# A minibinder for a Bacillales thioredoxin

The target is a thiol-disulfide isomerase/thioredoxin from Bacillales.

Target sequence: MRLRSPMPDIQGETDWLNGKVRREDLIGERPTIIHFWSVSCYDCKESLPEFGKFREKYSDQVNFLAVHMPRSNEDMDITTIKKVARKYKITQPIFIDNKMKLNDAFNNQYVPSYFVFDKKGILRHYQAGGSGMKMLEKRLLKIL

Starting binder: QQQQQQQAQQLLQQLSPKEREAVFIELYKDKGGDYYFAIAIYATDDGDGDDEAMQIVQQFLAQLQKKQ

This is the structural model for those sequences.
């Protein structure tokens, strides 16, 4: 996915947790942060408490969407995804991407990763790796 | 720590000076004491080099993912 390109359609899901969103629901009013993660990813789980605090701080100003992508067949088990999401309090909508459709549309190569779109749905920031919430906040504040 | 610094330097060496303006790297220590990094890429005002930086970083991240 290129910087300055529009958000892809949010489609091809295996299932949804915590509600469902469409691309049109995310554009117009608020920036959007789309977070890619996996149940088998240690760095993802290590970063989830800090990202949770980030989401709470900006809950009224930013749309949040999580995408669970599998790194193995074992990662595709929706019961496991639901259990881990509950454990780590991933409360935003979760797109379950067992067919890797959304991951491929984003050309995502790494977890955890964060795609930050402005209110017009244009990609302004990409970030990979755990515990970079200061860098994420710095960019977000420029587009609120 | 020193290995992650070397990986970050290898990434930066693949970027032109203009491309590096779009890339930020931070090193972090997890609760288990292991070092890792976060890489950020943002759209610059003039757009010069940031897409190329994005592609280079994505290739680098894909290689890190394969080594896991």
């Amino acid at each position: 996915m290129r910087l300055r390109s529009p958000m892809p359609d949010i489609q091809g899901e295996t299932d949804w947790l915590n509600g469902k969103v469409r691309r049109e629901d995310l554009i117009g009013e608020r920036p959007t942060i789309i977070h890619f993660w996996s149940v088998s990813c240690y760095d993802c789980k290590e970063s989830l408490p800090e990202f949770g605090k980030f989401r709470e701080k900006y809950s009224d100003q930013v749309n949040f969407l999580a995408v669970h992508m599998p790194r193995s067949n074992e990662d595709m088990d929706i019961t496991t995804i639901k259990k881990v999401a509950r454990k780590y309090k991933i409360t935003q909508p979760i797109f379950i991407d067992n067919k890797m459709k959304l991951n491929d549309a984003f050309n995502n190569q790494y977890v955890p990763s964060y795609f930050v779109f402005d209110k017009k749905g244009i990609l302004r920031h990409y970030q990979a790796g755990g515990s970079g919430m200061k860098m994420l906040e710095k960019r977000l504040l420029k587009i609120l | 720590q020193q290995q992650q610094q070397q990986q970050a330097q290898q990434l930066l060496q693949q970027l032109s000076p203009k491309e590096r303006e779009a890339v930020f790297i931070e090193l972090y220590k997890d609760k288990g004491g292991d070092y890792y990094f976060a890489i950020a890429i943002y759209a610059t005002d003039d757009g010069d080099g940031d897409d190329e930086a994005m592609q280079i970083v994505q290739q680098f991240l894909a290689q890190l993912q394969k080594k896991q």

All structures and binding effects described here are computed, and would need to be confirmed by experiment.

## The binder's strands and the adjoining helix

The first variant changes binder alanine 40 to leucine and alanine 43 to valine, and predicted affinity falls sharply. In the starting design, Ala40 on the second strand rests against target Gln127 and Met135, while Ala43 in the following loop meets target Arg4 and Arg124. Branched side chains may crowd these sites, but the variant has no reliable bound structure to show it.

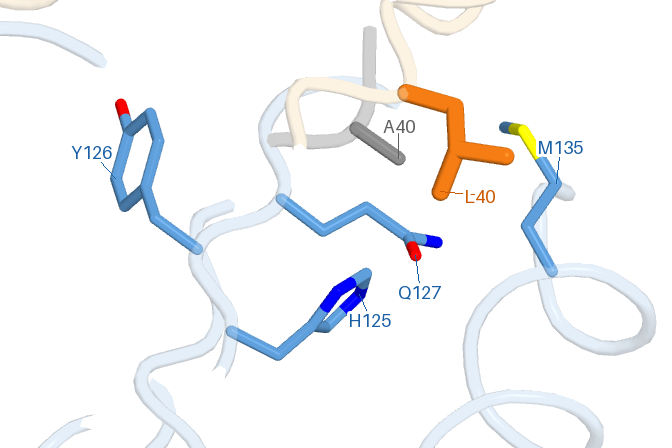
Alanine 40 (gray) to leucine (orange), overlaid on the earlier pose, with target His125, Tyr126, Gln127 and Met135 (blue). These views use one predicted model apiece and draw its polar contacts as dashes; the text counts only contacts that most of the models share.

Changing phenylalanine 24 to isoleucine and phenylalanine 37 to histidine brings a large predicted loss. The original rings, one on each strand, only graze the target, at Met135 and Ala128 to Gly130 respectively. Such light contacts explain little, and the variant's placement is uncertain. The rings may instead support the binder's own fold.

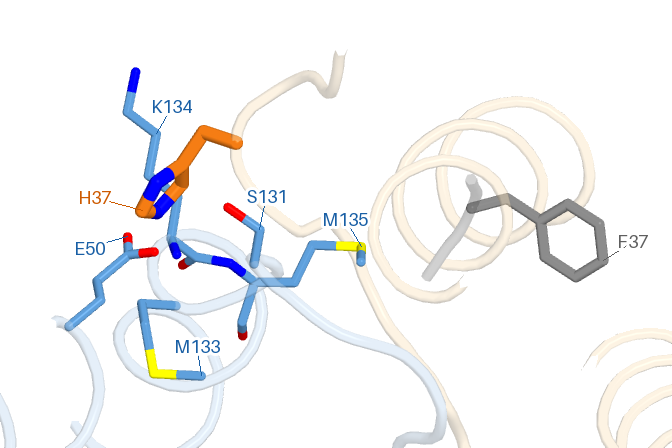
Phenylalanine 37 to histidine, overlaid on the earlier pose near target Ser131 and Met135.

A variant combining isoleucine 39 to serine, alanine 40 to leucine and leucine 61 to methionine greatly underperforms in silico. No dependable complex emerges. Ile39 originally pairs its backbone with target Ala128, and helical Leu61 lies against target Tyr110, Tyr126 and Ala128. Serine can form the same backbone bond, but may stabilize the strand less well.

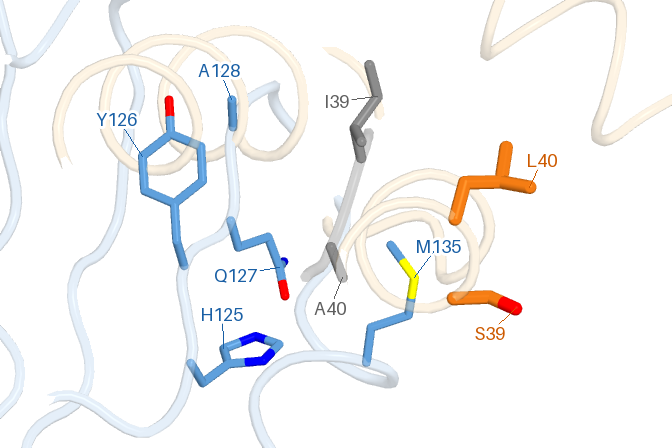
Alanine 40 to leucine and isoleucine 39 to serine, overlaid near target Gln127 and Ala128.

Together, phenylalanine 24 to leucine, glutamate 26 to asparagine and glutamine 58 to arginine are predicted to be strongly deleterious. Binder Glu26 had touched target Met135, and helical Gln58 had hydrogen-bonded to target Tyr126 and the Asn107 backbone. A longer, charged arginine might fit poorly there, though the new geometry is unresolved.

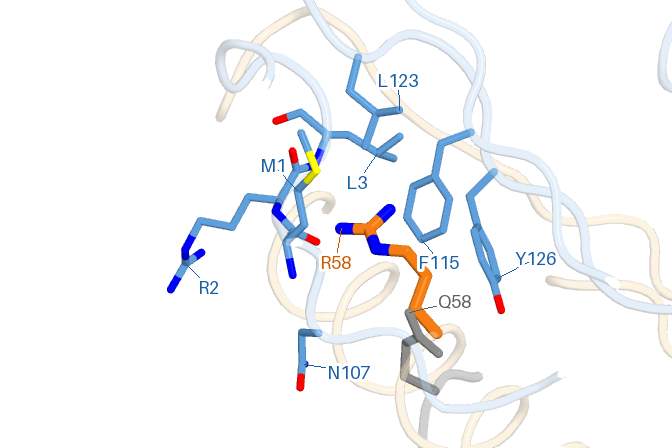
Glutamine 58 to arginine, overlaid near target Asn107 and Tyr126.

With alanine 38 to methionine, predicted affinity rises, and this variant replaces the starting design as the running best. Alanine on the second strand scarcely reaches the target's glycine-rich loop, whereas methionine settles against target Gln127 and Gly132. Its flexible, nonpolar chain plausibly fills unused space. Neighbors adjust too: binder Tyr28 gains hydrogen bonds to target Asp43 and the Gly130 backbone, and binder Phe24 takes over from Glu26 against target Met135.

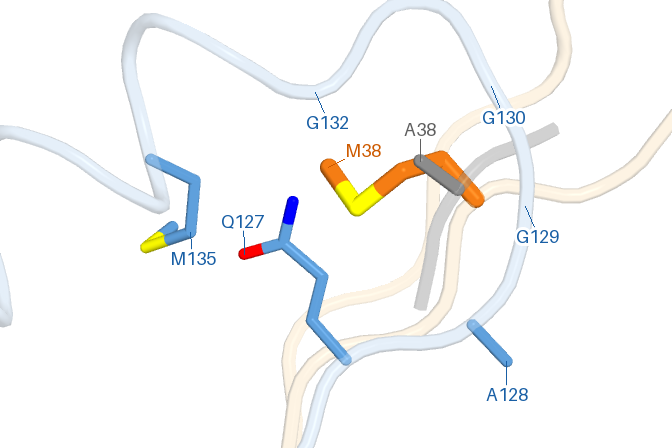
Alanine 38 to methionine, with target Gln127, Gly132 and Met135.

Predicted affinity decreases when tyrosine 28 is changed to glutamine. On the first strand, the tyrosine covers target Asp43, Gly130 and Ser131 while hydrogen-bonding to Asp43 and the Gly130 backbone. Glutamine keeps only the Ser131 contact, which suggests that a polar group alone cannot replace a broad ring tipped with a hydroxyl.

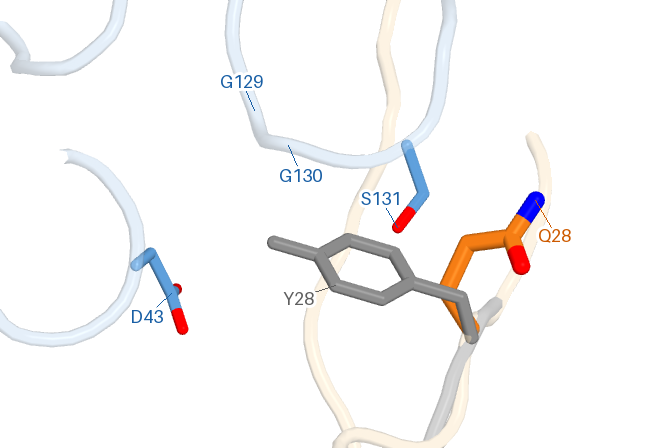
Tyrosine 28 to glutamine, with target Asp43, Gly130 and Ser131.

Changing aspartate 34 to arginine and tyrosine 36 to glutamate gives a predicted gain, and both second-strand substitutions are carried forward. Arg34 brushes target Tyr42, where aspartate had no lasting contact, and the backbone of binder Gly32 gains a hydrogen bond to that tyrosine. Yet Glu36 replaces a lightly engaged ring with a negative charge near target Asp43, normally an unfavorable pairing. The contacts explain the gain only partly.

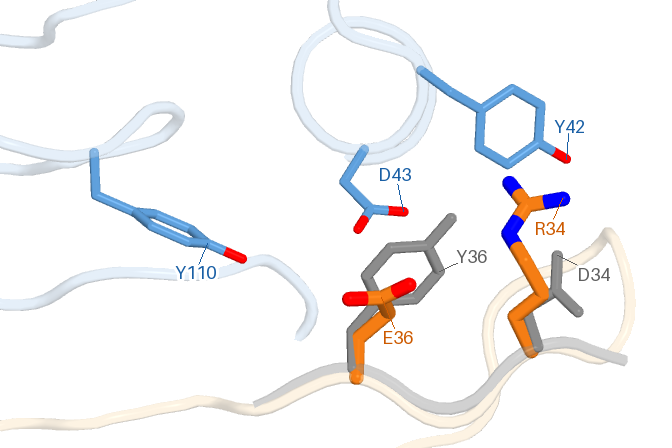
Tyrosine 36 to glutamate and aspartate 34 to arginine, with target Tyr42, Asp43 and Tyr110.

The next variant carries tyrosine 28 to leucine, glutamate 36 to tyrosine and alanine 40 to methionine, and predicted affinity falls steeply. It cannot be placed reliably on the target. Leucine lacks the hydrogen-bonding hydroxyl that Tyr28 offers the target around Asp43 and Gly130, and methionine adds bulk near target Met135. Either could matter, as could the reversal at position 36.

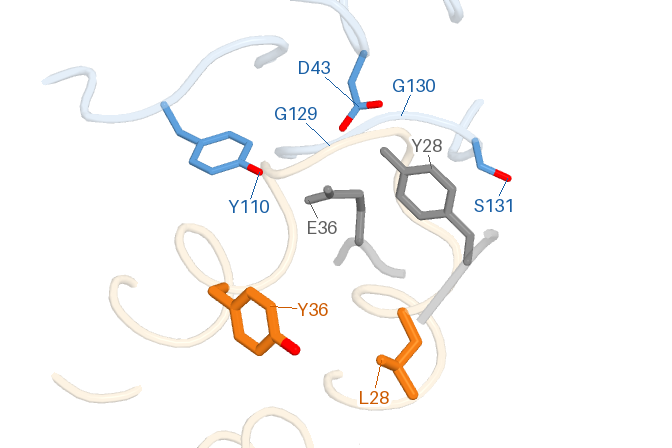
Tyrosine 28 to leucine and glutamate 36 to tyrosine, overlaid near target Asp43, Tyr110 and Gly130.

## The helix face and the charged flanks

Aspartate 51 to tyrosine, glutamine 58 to tryptophan and glutamine 65 to tyrosine jointly produce a large predicted loss. Along the helix of the running best, Asp51 forms a salt bridge with target Arg2, Gln58 meets target Gln109 and Tyr126, and Gln65 meets target Tyr110. The aromatic replacements remove a complementary charge and may overfill this face, although their contacts remain undetermined.

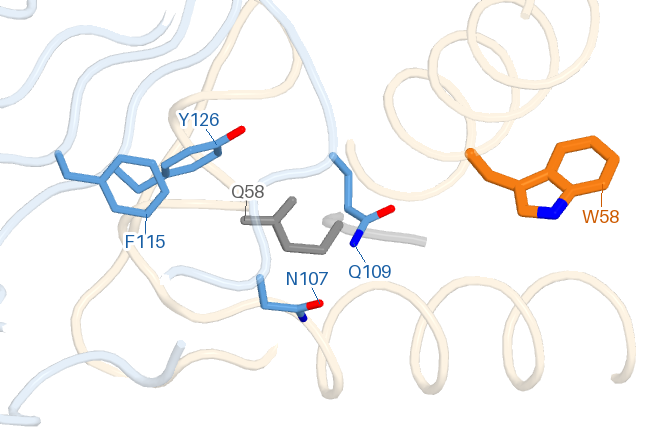
Glutamine 58 to tryptophan, overlaid near target Asn107, Gln109 and Tyr126.

With aspartate 30 to serine, lysine 31 to leucine and alanine 40 to leucine, predicted affinity decreases greatly. Binder Asp30 had touched target Tyr42, close to the acidic Asp43 and Glu46, and binder Lys31 had leaned on that glutamate. No credible bound arrangement remains. Every variant enlarging Ala40 fares badly, which suggests limited room, but none tests that change alone.

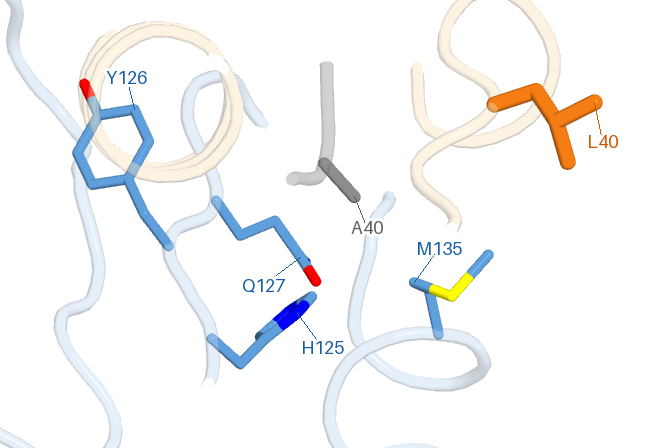
Alanine 40 to leucine, overlaid near target Gln127 and Met135.

The combination of arginine 34 to glutamine, glutamate 36 to glutamine and isoleucine 41 to valine outperforms the running best in silico and takes its place. Neutral Gln36 rests against target Asp43, plausibly relieving charge repulsion. Gln34 makes no steady contact. Val41 keeps the backbone pairing with target Tyr126, though it loses isoleucine's packing there and a backbone hydrogen bond to target His125. The gain cannot be assigned to any single substitution.

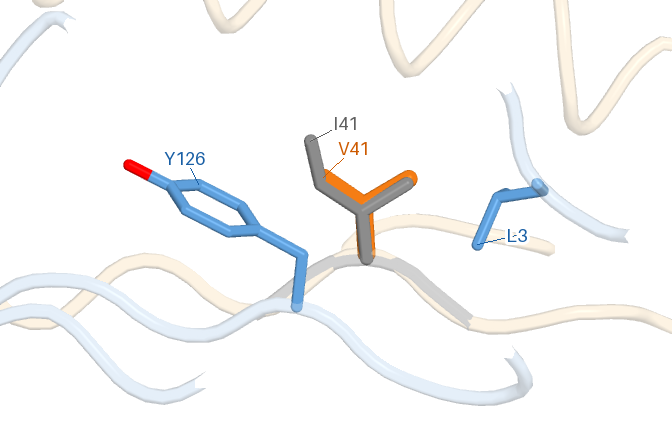
Isoleucine 41 to valine, with target Leu3 and Tyr126.

Pairing aspartate 30 to lysine with glycine 47 to glutamate is predicted to be highly deleterious. Charge alone would suggest otherwise, since binder position 30 lies near target Asp43 and position 47 near target Arg4. Without a trustworthy complex, the loss is unexplained, though the binder might depend on Asp30 touching target Tyr42 or on glycine's flexibility in the loop.

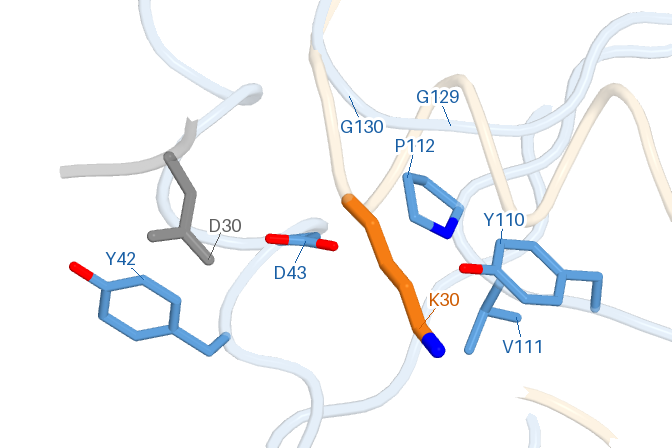
Aspartate 30 to lysine, overlaid near target Tyr42 and Asp43.

## The paired strand and the interface rim

Alanine 43 to glutamate is predicted to be neutral and is not retained. Alanine already touches target Arg4 and Arg124, and glutamate adds salt bridges to both. However, its backbone pairing with Arg124 disappears, as does the backbone hydrogen bond from binder Thr44 to target Arg4. The new attractions may simply offset the lost bonds.

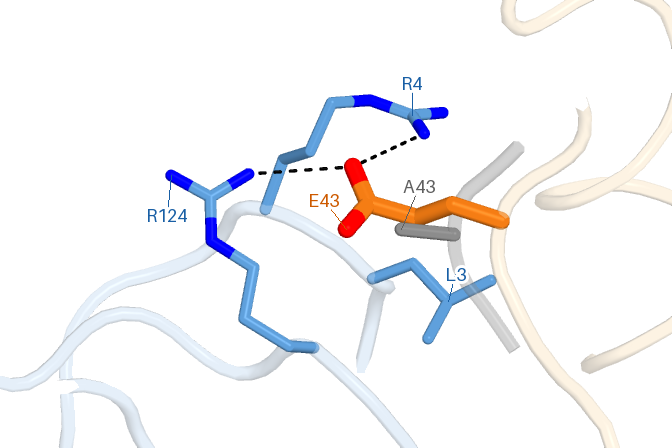
Alanine 43 to glutamate, with target Leu3, Arg4 and Arg124.

A large predicted loss follows from valine 41 to tyrosine with alanine 62 to glutamine. Tyr41 preserves the backbone pairing with target Tyr126 and reaches target Leu3, while Gln62 adds a hydrogen bond to target Gln109, which alanine merely touched. These added contacts do not account for the result. Strain from larger side chains is one possibility.

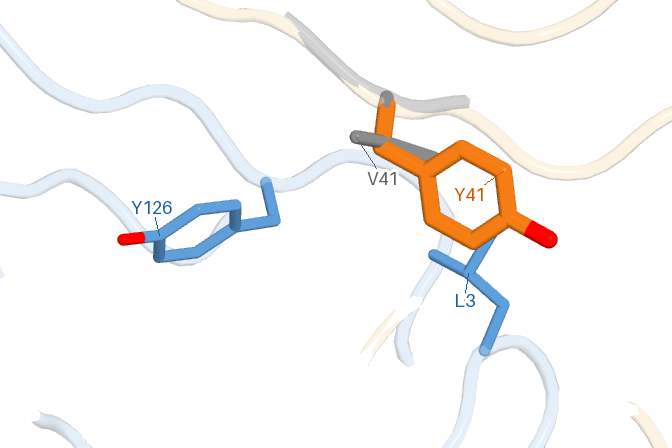
Valine 41 to tyrosine, with target Leu3 and Tyr126.

Changing binder tyrosine 42 to glycine leaves predicted affinity about level, so the running best stands. The ring had lain against target His125 and Arg139, which glycine hardly reaches, while binder Ala40 regains contact with target Gln127. This ring appears more dispensable than that of Tyr28.

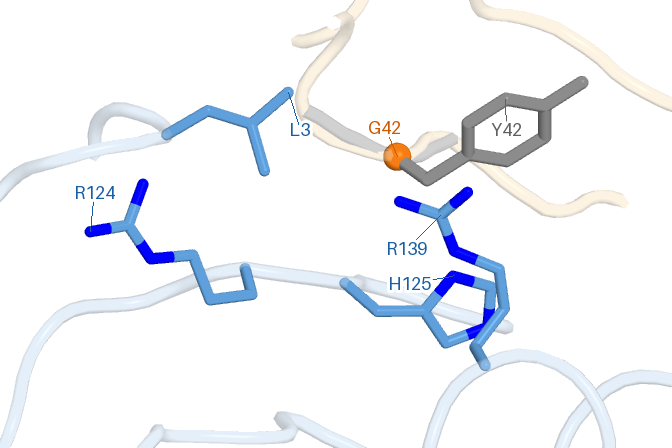
Binder tyrosine 42 to glycine, with target His125 and Arg139.

Phenylalanine 37 to leucine with glutamine 68 to asparagine performs much like the running best in silico, and neither is kept. Leucine skims target Ala128 and Gly129 as phenylalanine did. The shorter Asn68 gives up hydrogen bonds to target Arg71 and Tyr110, and binder Tyr28 loses its bond to target Asp43. Those bonds seem inessential, so Tyr28 may matter more for its fit against the glycine-rich loop.

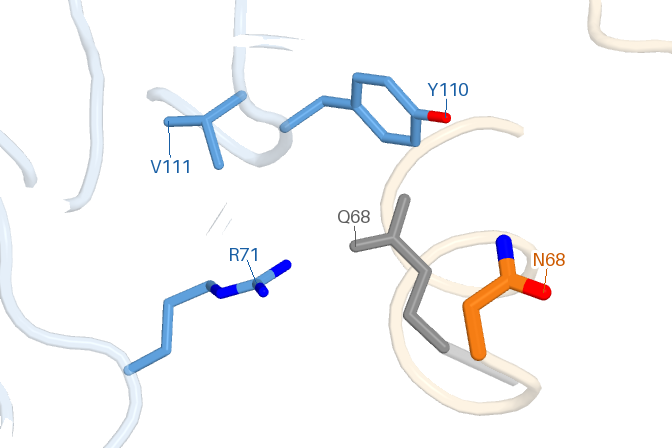
Glutamine 68 to asparagine, with target Arg71 and Tyr110.

Aspartate 50 to glutamate has little effect on predicted affinity and is not adopted. Either acid on the helix touches target Leu3 and forms a salt bridge with target Arg4. The longer chain adds packing against Arg4, but binder Asp51 and Met54 lose contacts with target Leu3, apparently an even trade.

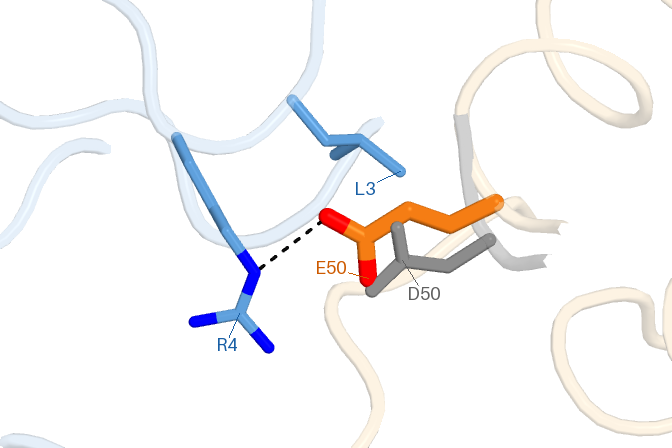
Aspartate 50 to glutamate, with target Leu3 and Arg4.

A variant with isoleucine 39 to valine, glycine 47 to aspartate and glutamine 58 to threonine underperforms in silico. Val39 maintains backbone pairing with target Ala128, and Asp47 gains a salt bridge to target Arg4. The shorter Thr58 still touches target Gln109 but loses Tyr126, and binder Tyr28 no longer bonds to target Asp43. Reduced coverage of target Tyr126 may contribute, though the substitutions are not tested separately.

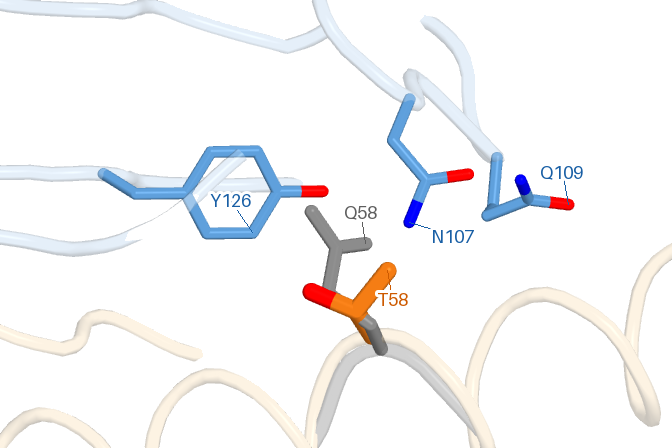
Glutamine 58 to threonine, with target Asn107, Gln109 and Tyr126.

## The whole interface

The overall best design carries alanine 38 to methionine, aspartate 34 to glutamine, tyrosine 36 to glutamine and isoleucine 41 to valine. It far outperforms the starting design in silico, and its interface is modelled with confidence.

Final binder: QQQQQQQAQQLLQQLSPKEREAVFIELYKDKGGQYQFMIAVYATDDGDGDDEAMQIVQQFLAQLQKKQ

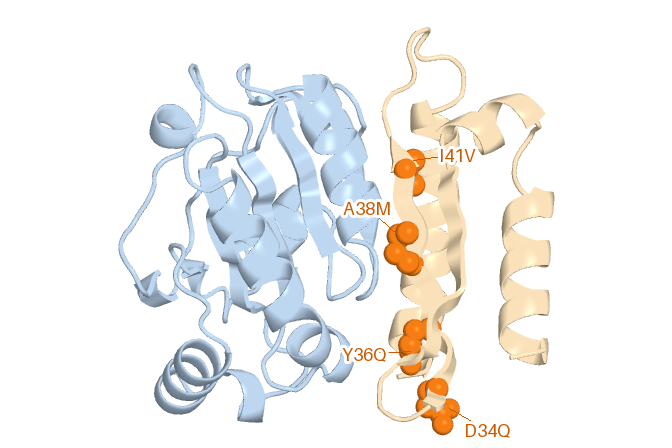
The final complex, with the target pale blue, the binder pale orange and side chains that differ from the start as orange spheres.

The predictions favor a binder whose backbone at positions 39, 41 and 43 pairs with target Ala128, Tyr126 and Arg124. The clearest side-chain preferences, each tested alone, are methionine over alanine at 38 and tyrosine over glutamine at 28, both beside the target's glycine-rich loop. Combined substitutions point more tentatively to a neutral amide at 36 next to target Asp43, a small residue at 40 and a compact nonpolar one at 41.

On the helix, the favored design presents acids at 50 and 51 to target Arg4 and Arg2, and covers target Tyr126 with Met54, Gln58 and Leu61. The predictions discourage combinations that put bulk at 40 or 41, load the helix with aromatic rings or replace Gln58, and they give no clear reward for extra salt bridges at the rim when backbone hydrogen bonds are lost in exchange.